User: What surface does this nanobody cover on its target, a response regulatory domain-containing protein from Planctomycetota?

Target: MNRQDIQVLLVTEDADLVVTLGHALMTGLSANLTVSDRVEQAGVLAESNAFDVIVASQHVSDGTGLSMLADQSGDAATPVILLDDEMDAQRILTALRLGAADVFVKPFDLPRLINAIRRAADRRRKHRQDTSRANRLRKVSSRLVKDRKELRDRVDLICRDLVQAYRRLAEKVVGSGPGSSEPEKTGELV

Starting nanobody: QVQLVESGGGLVQAGGSLRLSCGASGTHTKPEFVGWYRQASGKQRELVASILENGSTYYADSVKGRFTISRDNAKNTVYLQMNSLKPEDTAVYYCKALARVDSISSFYWGQGTQVTVSS

Modelled complex:
């Protein structure tokens, strides 16, 4: 798989859309396309794969493009572009408030859709790179904290052993006067 | 699991012809579409020709009239007939297909075949 290619998840039951958009992606954008005809399956795919953008039809038998968008929340969310059959101002406003990357209504302007896909994917890749860099820094920091603790624990053990050895020497010196120089032999007499 | 295997590449003199083949395995259905791409050294990969499930074809301007894409449905194989080859056609040629497995359609790439056109 070419990592330079944009990873697109298309969620739709419209077979003509699959062919039309798929071909436009082949001619206009270096992209890899995965297509699911169910919202639930698309959700599982999005959790197990690193997509740069989701393009979802509003109407799917088991759900809606809006429900896909609502499920994509937070800083790690994959951008969602909604494709709609109808100009519905309230639905468009809802999609935008939920953070949709863009909304398109049929008939789609394919060059503008391709550009929207590119822009959304570029922003997603930049965000993922920034997050990966931050996570690497957190891992290094966590490793340094752990290494310091392990070193401290090892020093503590050495210090404890030295204190115990000093105590044994001190006990032998105190008990090494005449008549008490061999307490260890007492186990044999006693 | 879908695998695409290209064949038919090689060395040919300018003005010659080659036929590339792209065989698909791991699916029982025809791909929704198949495209041939090429990548010359130091350049970006470009779409050369494509064929849709319904037989519709597309050709890049640089190859129109010289290249023909076709499909053998019985063998699940797509061909690119390349005629009147020019040194500028020298590249690694890749096939790419949108294919369905278990209700999921995805793009799949072949590994590529080298075409070299000598002057």
């Amino acid at each position: 798989m070419n990592r330079q290619d944009i990873q697109v998840l298309l969620v739709t039951e419209d077979a003509d859309l699959v062919v039309t958009l798929g071909h436009a992606l082949m001619t206009g954008l270096s992209a890899n396309l995965t297509v699911s005809d169910r919202v639930e399956q698309a959700g599982v795919l999005a959790e197990s794969n690193a997509f740069d953008v989701i393009v979802a039809s509003q109407h799917v038998s088991d759900g809606t493009g809006l429900s896909m968008l609502a499920d994509q929340s937070g800083d790690a969310a994959t951008p969602v572009i909604l494709l709609d059959d109808e100009m519905d101002a309230q639905r468009i406003l809802t999609a935008l408030r939920l953070g949709a990357a863009d909304v398109f209504v049929k008939p789609f302007d394919l060059p503008r859709l391709i550009n929207a896909i590119r822009r959304a994917a570029d922003r997603r890749r930049k965000h993922r790179q920034d997050t990966s860099r931050a996570n690497r820094l957190r891992k290094v920091s966590s490793r340094l904290v752990k290494d310091r603790k392990e070193l401290r624990d090892r020093v503590d053990l050495i210090c404890r052993d030295l204190v115990q050895a000093y105590r044994r020497l001190a006990e032998k010196v105190v008990g090494s006067g005449p008549g008490s120089s061999e307490p260890e032999k007492t186990g044999e007499l006693v | 699991q879908v695998q695409l295997v290209e064949s038919g590449g090689g060395l040919v003199q300018a003005g010659g012809s080659l036929r590339l083949s792209c065989g698909a395995s791991g699916t029982h259905t025809k791909p929704e579409f198949v495209g041939w791409y090429r990548q010359a050294s130091g350049k970006q990969r470009e779409l050369v020709a494509s064929i849709l499930e319904n037989g519709s074809t597309y050709y890049a301007d640089s190859v129109k009239g010289r290249f023909t894409i076709s499909r053998d449905n019985a063998k699940n194989t797509v061909y690119l007939q390349m005629n009147s080859l020019k040194p500028e056609d020298t590249a690694v040629y890749y096939c790419k297909a949108l294919a369905r497995v278990d209700s999921i359609s995805s793009f799949y790439w072949g590994q590529g075949t080298q075409v070299t056109v000598s002057s």

Advisor: It covers a target helix bearing V19, G22, H23, M26 and T27, the neighbouring strand from A31 to V35, and D37, Q41 and L45 beyond. The binder's CDR1, CDR2 and framework face the helix, while CDR3 runs along the strand. Numbering is sequential along each chain, not by an antibody scheme. All structures and binding changes here are computed predictions, not observations.

User: In the first trial, is the binder swap S105Y a gain-of-affinity substitution?

Advisor: No, predicted affinity drops. Binder S105 rests against target V35 and shares a backbone hydrogen bond with it. The tyrosine variant has no reliable pose, perhaps because a ring crowds the paired strands. The start remains the working design.

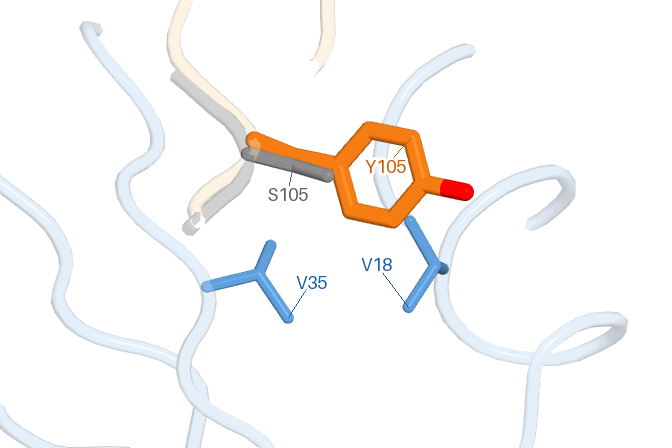
S105Y near target V18 and V35, with the old side chain gray, the new one orange and target residues blue. Each close-up shows one of several predicted models, with close polar atoms joined by dashes; the discussion ignores those that don't recur across predictions.

User: Would S103A/I104N/S106A be predicted to bind weaker than the working design, or stronger?

Advisor: Much weaker, by the prediction. Binder S103 hydrogen-bonds to target Q41, I104 lies against target Q41 and L45, and S106 grazes the strand. The variant cannot be placed confidently. Losing a hydroxyl or a hydrophobic contact could explain it, but the swaps aren't separated.

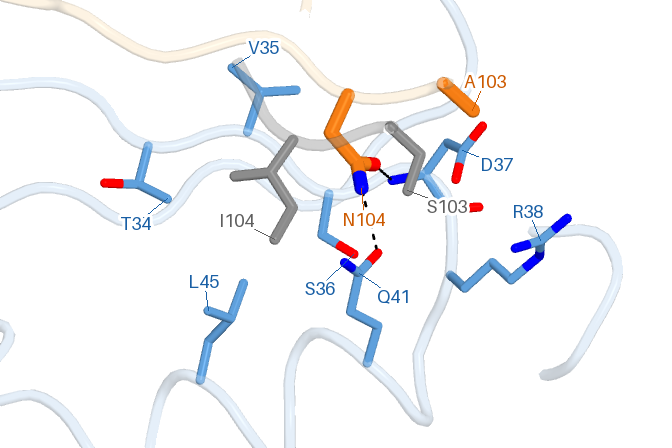
I104N and S103A with target V35, D37, R38, Q41 and L45.

User: Is the E32D/L98I variant a poorer binder?

Advisor: Yes, far poorer in the prediction. Binder E32 in CDR1 only brushes target V19, and L98 in CDR3 brushes target V18 and L33. No dependable pose emerges, and such faint contacts don't explain so large a loss.

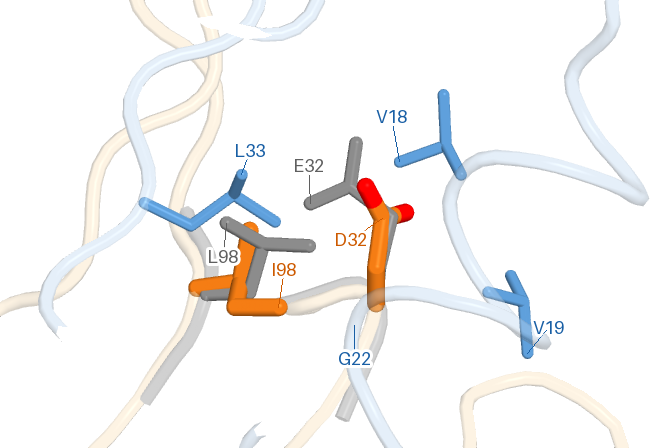
L98I and E32D, laid onto the earlier design's pose, with target V18, V19, G22 and L33.

User: Will S106V let the binder engage the target more strongly?

Advisor: No, less strongly, as modelled. Binder S106 skims target L33 and T34, and with valine the pose becomes uncertain. A branched side chain may fit poorly beside this strand.

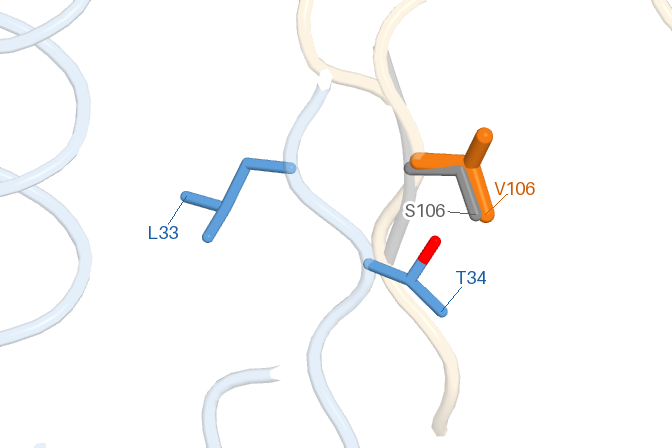
S106V beside target L33 and T34.

User: Does S56D/S106A bring a gain in affinity?

Advisor: Yes, predicted affinity improves, and this becomes the working design. Binder position 56 in CDR2 has no lasting target contact either way, and A106 skims target L33 and T34 as serine does. Binder L52 loses its contact with target V19, and Y58 with target T27. The contacts don't explain the gain, and neither swap can claim it alone.

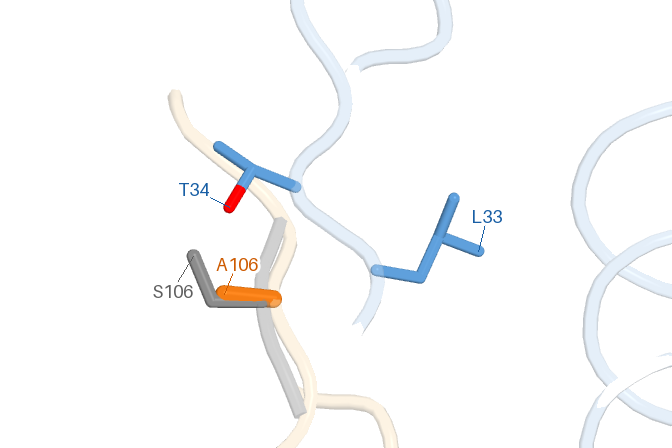
S106A beside target L33 and T34.

User: Would S103I/F107V be expected to bind weaker or stronger?

Advisor: Far weaker, the model predicts. Binder F107 spans helix and strand, touching target G22, M26, A31, N32 and L33, with a backbone hydrogen bond to that L33. The variant has no trustworthy pose. Valine probably fills less of that space, and isoleucine cannot keep S103's hydrogen bond to target Q41.

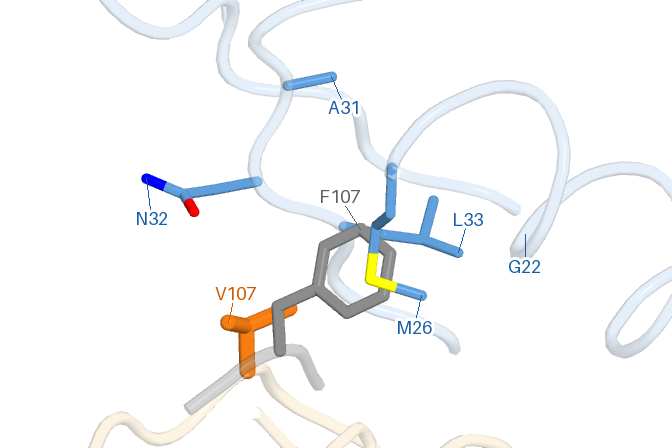
F107V among target G22, M26, A31, N32 and L33.

User: Is F33R/S50D a poorer binder than the working design?

Advisor: Yes, it is predicted to be much poorer. Binder F33 covers target V19, G22, H23 and M26, while S50 in CDR2 hydrogen-bonds to target H23. The model finds no convincing placement, plausibly because two charges arrive on a largely nonpolar helix face.

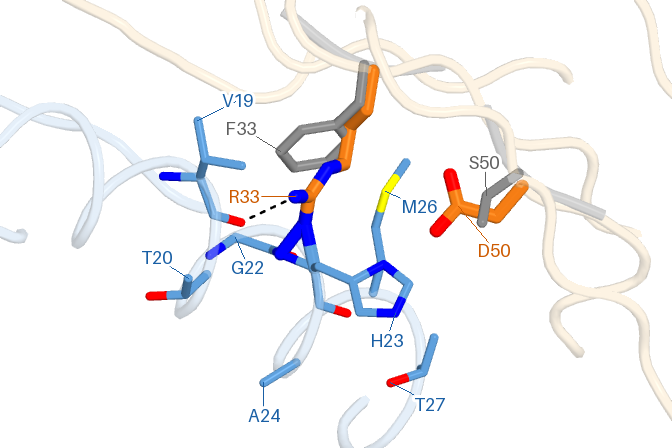
F33R and S50D against target V19, G22, H23, M26 and T27.

User: Will E32D/F33L/L98I let the binder engage more strongly?

Advisor: Yes, far more strongly in the model, and all three swaps enter the working design. Binder L33 keeps target G22, H23 and M26 but releases V19, which binder D32 and L52 now press against. Binder Y58 regains target T27, F107 leaves target A31, and I98 brushes target V18, G22 and L33.

Since E32D/L98I fares badly without it, F33L looks important, perhaps letting the loops settle around the helix. That is an inference, as the working design has also acquired S56D/S106A in between.

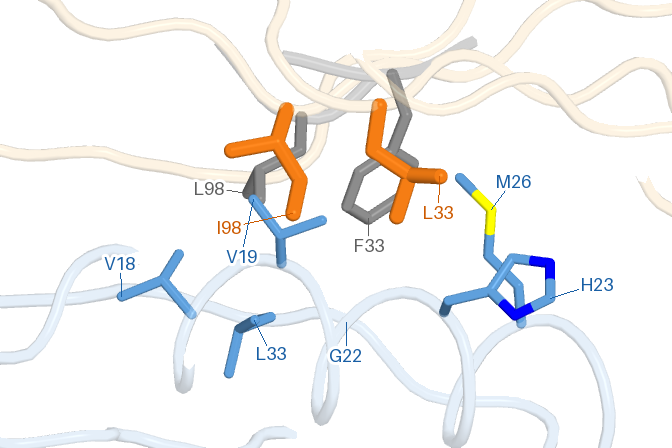
F33L and L98I with target V18, V19, G22, H23, M26 and L33.

User: Is H28G/S105A/F107M a gain-of-affinity change?

Advisor: No, it reduces predicted affinity. Binder position 28 in CDR1 makes no lasting contact either way, while A105 and M107 keep their predecessors' contacts and backbone bonds. Binder R100 loses its salt bridge to target D37, but this trial cannot show whether that matters.

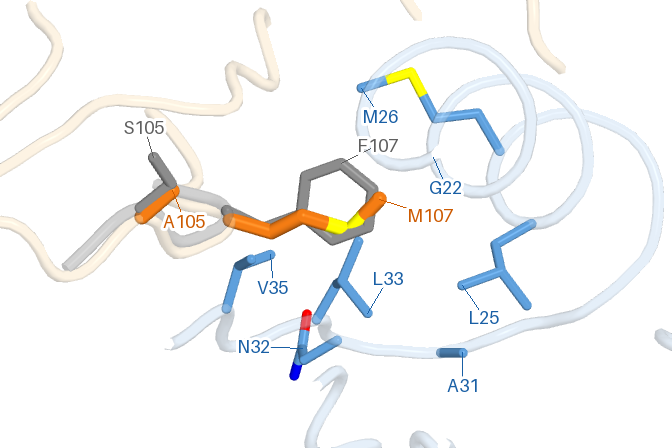
F107M and S105A with target G22, M26, N32, L33 and V35.

User: Would the reversal I98L be predicted to bind weaker or stronger?

Advisor: Stronger, as computed, so leucine returns to the working design. Binder L98 still brushes target V18 and L33 but no longer G22, and framework Y37 loses contact with target M26. The contacts don't account for the gain, though leucine's branching, farther from the backbone, may suit the loop better.

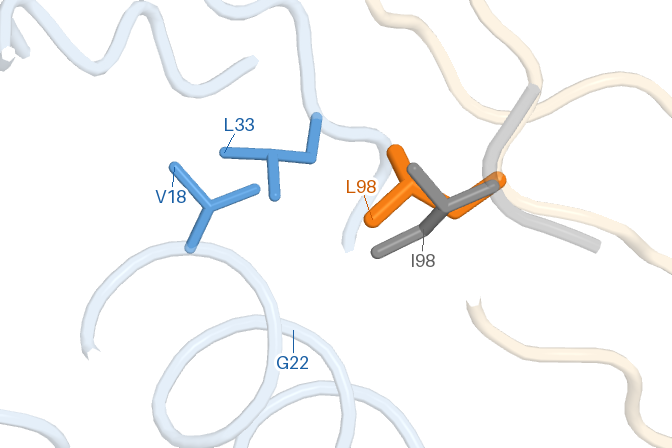
I98L near target V18, G22 and L33.

User: Is E53N/Y58D/S105A a poorer binder?

Advisor: No, an equivalent one by prediction, so the working design stays. Binder position 53 in CDR2 has no stable contact either way. D58 only grazes target H23 and T27, where tyrosine lies against them. A105 keeps its hold on target V35, and the bridge from binder R100 to target D37 disappears.

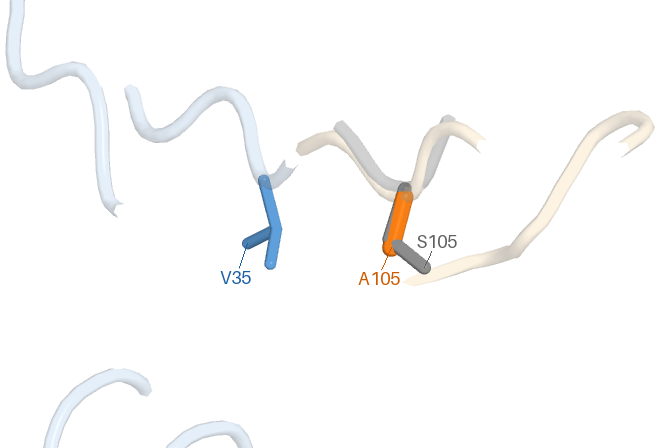
S105A, one of this trial's swaps, beside target V35.

User: Will S105A alone let the binder engage more strongly?

Advisor: No, about as strongly, the model suggests, and it isn't kept. The hydrogen bond to target V35 uses backbone atoms, so alanine preserves it along with the packing. Binder R100 again loses target D37, so that salt bridge appears dispensable.

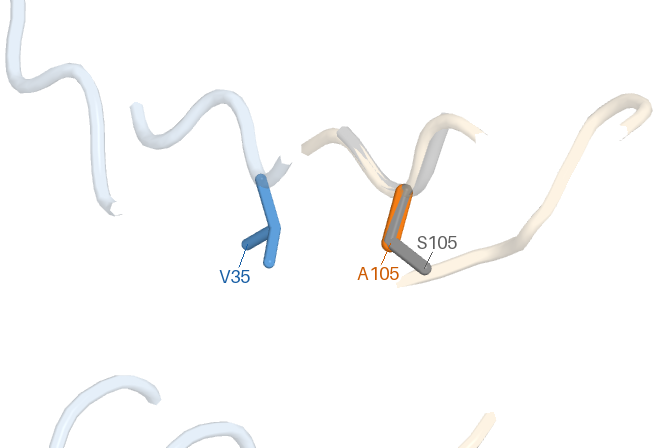
S105A beside target V35.

User: Is Y58S a gain-of-affinity substitution?

Advisor: No, predicted affinity is essentially unchanged, and tyrosine stays. Binder Y58 lies against target H23 and T27, whereas serine just reaches H23. The ring's contacts seem to contribute little.

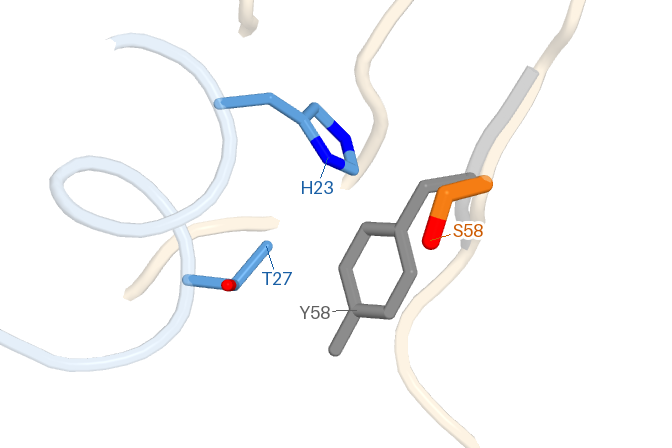
Y58S near target H23 and T27.

User: Would S50Y/I104M/F107S be expected to bind weaker or stronger?

Advisor: Much weaker, as modelled. Binder S50 bonds to target H23, I104 meets target Q41 and L45, and F107 bridges helix and strand. No reliable pose remains. Tyrosine may crowd the helix and serine may leave a hollow, but no single swap can be blamed.

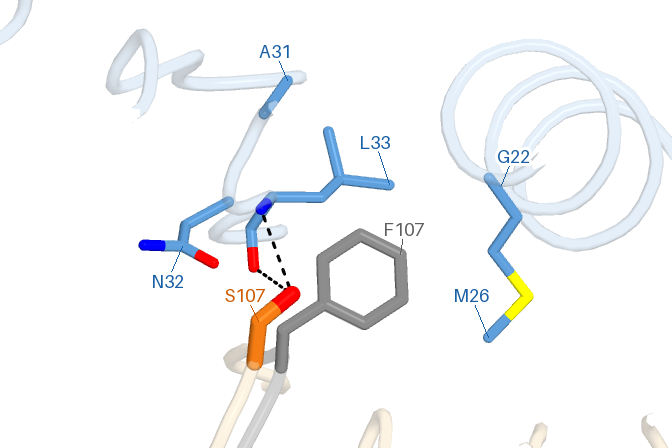
F107S among target G22, M26, A31, N32 and L33.

User: Is S50K/Y58K/L98F a poorer binder?

Advisor: Yes, far poorer as computed, with no settled pose. Two lysines replace the binder residues meeting target H23, one of them its small hydrogen-bonding partner. Phenylalanine adds bulk where L98 brushes target V18 and L33. Charge or crowding could be responsible.

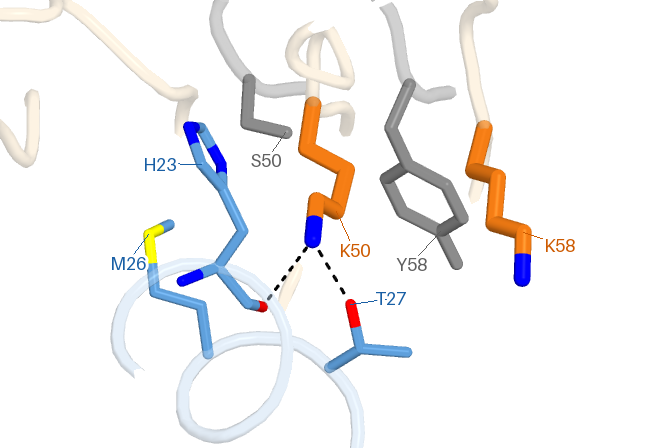
S50K and Y58K near target H23, M26 and T27.

User: Will Y58D let the binder engage more strongly?

Advisor: No, about as strongly in the prediction, so it isn't adopted. Aspartate trades tyrosine's packing for a light touch on target H23 and T27. As with serine, this suggests binder position 58 is a tolerant edge of the interface.

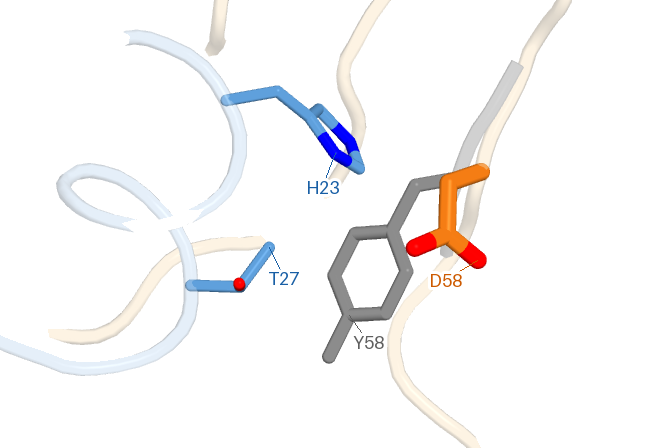
Y58D near target H23 and T27.

User: Is K96Y a gain-of-affinity substitution?

Advisor: No, predicted affinity falls sharply. Binder K96 in CDR3 lies along target M26 and hydrogen-bonds to the backbone of target A31. Tyrosine keeps the M26 contact, joined by binder Y37, but loses the bond. Binder D32 also leaves target V19, and binder L33 leaves target G22 and M26. The ring may push CDR1 off the helix.

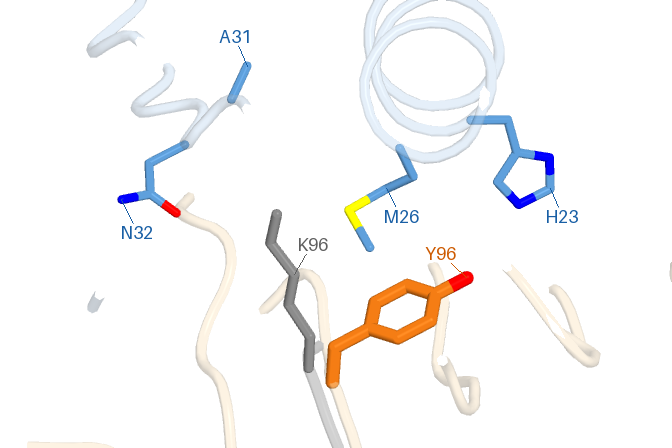
K96Y with target H23, M26, A31 and N32.

User: Would L33Y/F107M be predicted to bind weaker or stronger?

Advisor: Far weaker, according to the prediction. Binder L33 and F107 both rest on target G22 and M26, and the variant has no credible pose. Methionine at 107 retains its contacts in another weakened variant, so tyrosine's bulk at 33 is a suspect, though unproven.

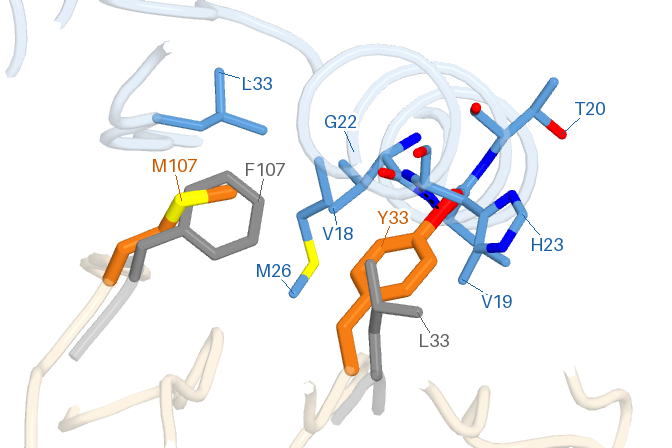
F107M and L33Y with target V19, G22, H23, M26 and L33.

User: Which design comes out best?

Advisor: The one carrying E32D/F33L/S56D/S106A, predicted to bind far better than the start: QVQLVESGGGLVQAGGSLRLSCGASGTHTKPDLVGWYRQASGKQRELVASILENGDTYYADSVKGRFTISRDNAKNTVYLQMNSLKPEDTAVYYCKALARVDSISAFYWGQGTQVTVSS

In its confidently modelled interface, binder S103 also hydrogen-bonds to target R38, and framework W109 touches target M1 and bonds to target N32.

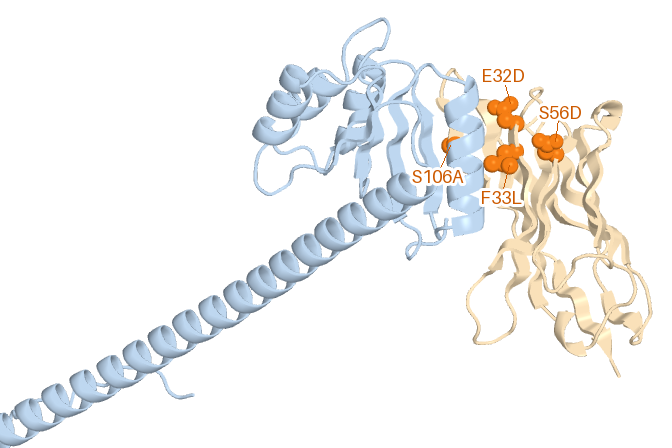
The whole final complex, with the target pale blue, the binder pale orange and side chains that differ from the start as orange spheres.

User: What does this target want from a binder?

Advisor: The predictions favor nonpolar cover over target G22 and M26, from leucine at binder 33 and phenylalanine at 107, with aspartate at 32 beside target V19. They favor lysine at binder 96, reaching the backbone of target A31, and leucine over isoleucine at 98.

Along the strand, binder 105 and 107 bond to the backbones of target V35 and L33, and small residues suit binder 105 and 106. Binder S50, S103 and I104 seem worth keeping for target H23, Q41 and L45, though they are only ever changed alongside other swaps. Binder 58 accepts serine or aspartate, and the salt bridge to target D37 looks optional.

The predictions argue against tyrosine at binder 96 or 105 and valine at 106. On the evidence of combined swaps, they also disfavor shrinking 107 or putting charge or bulk at 33 and 50.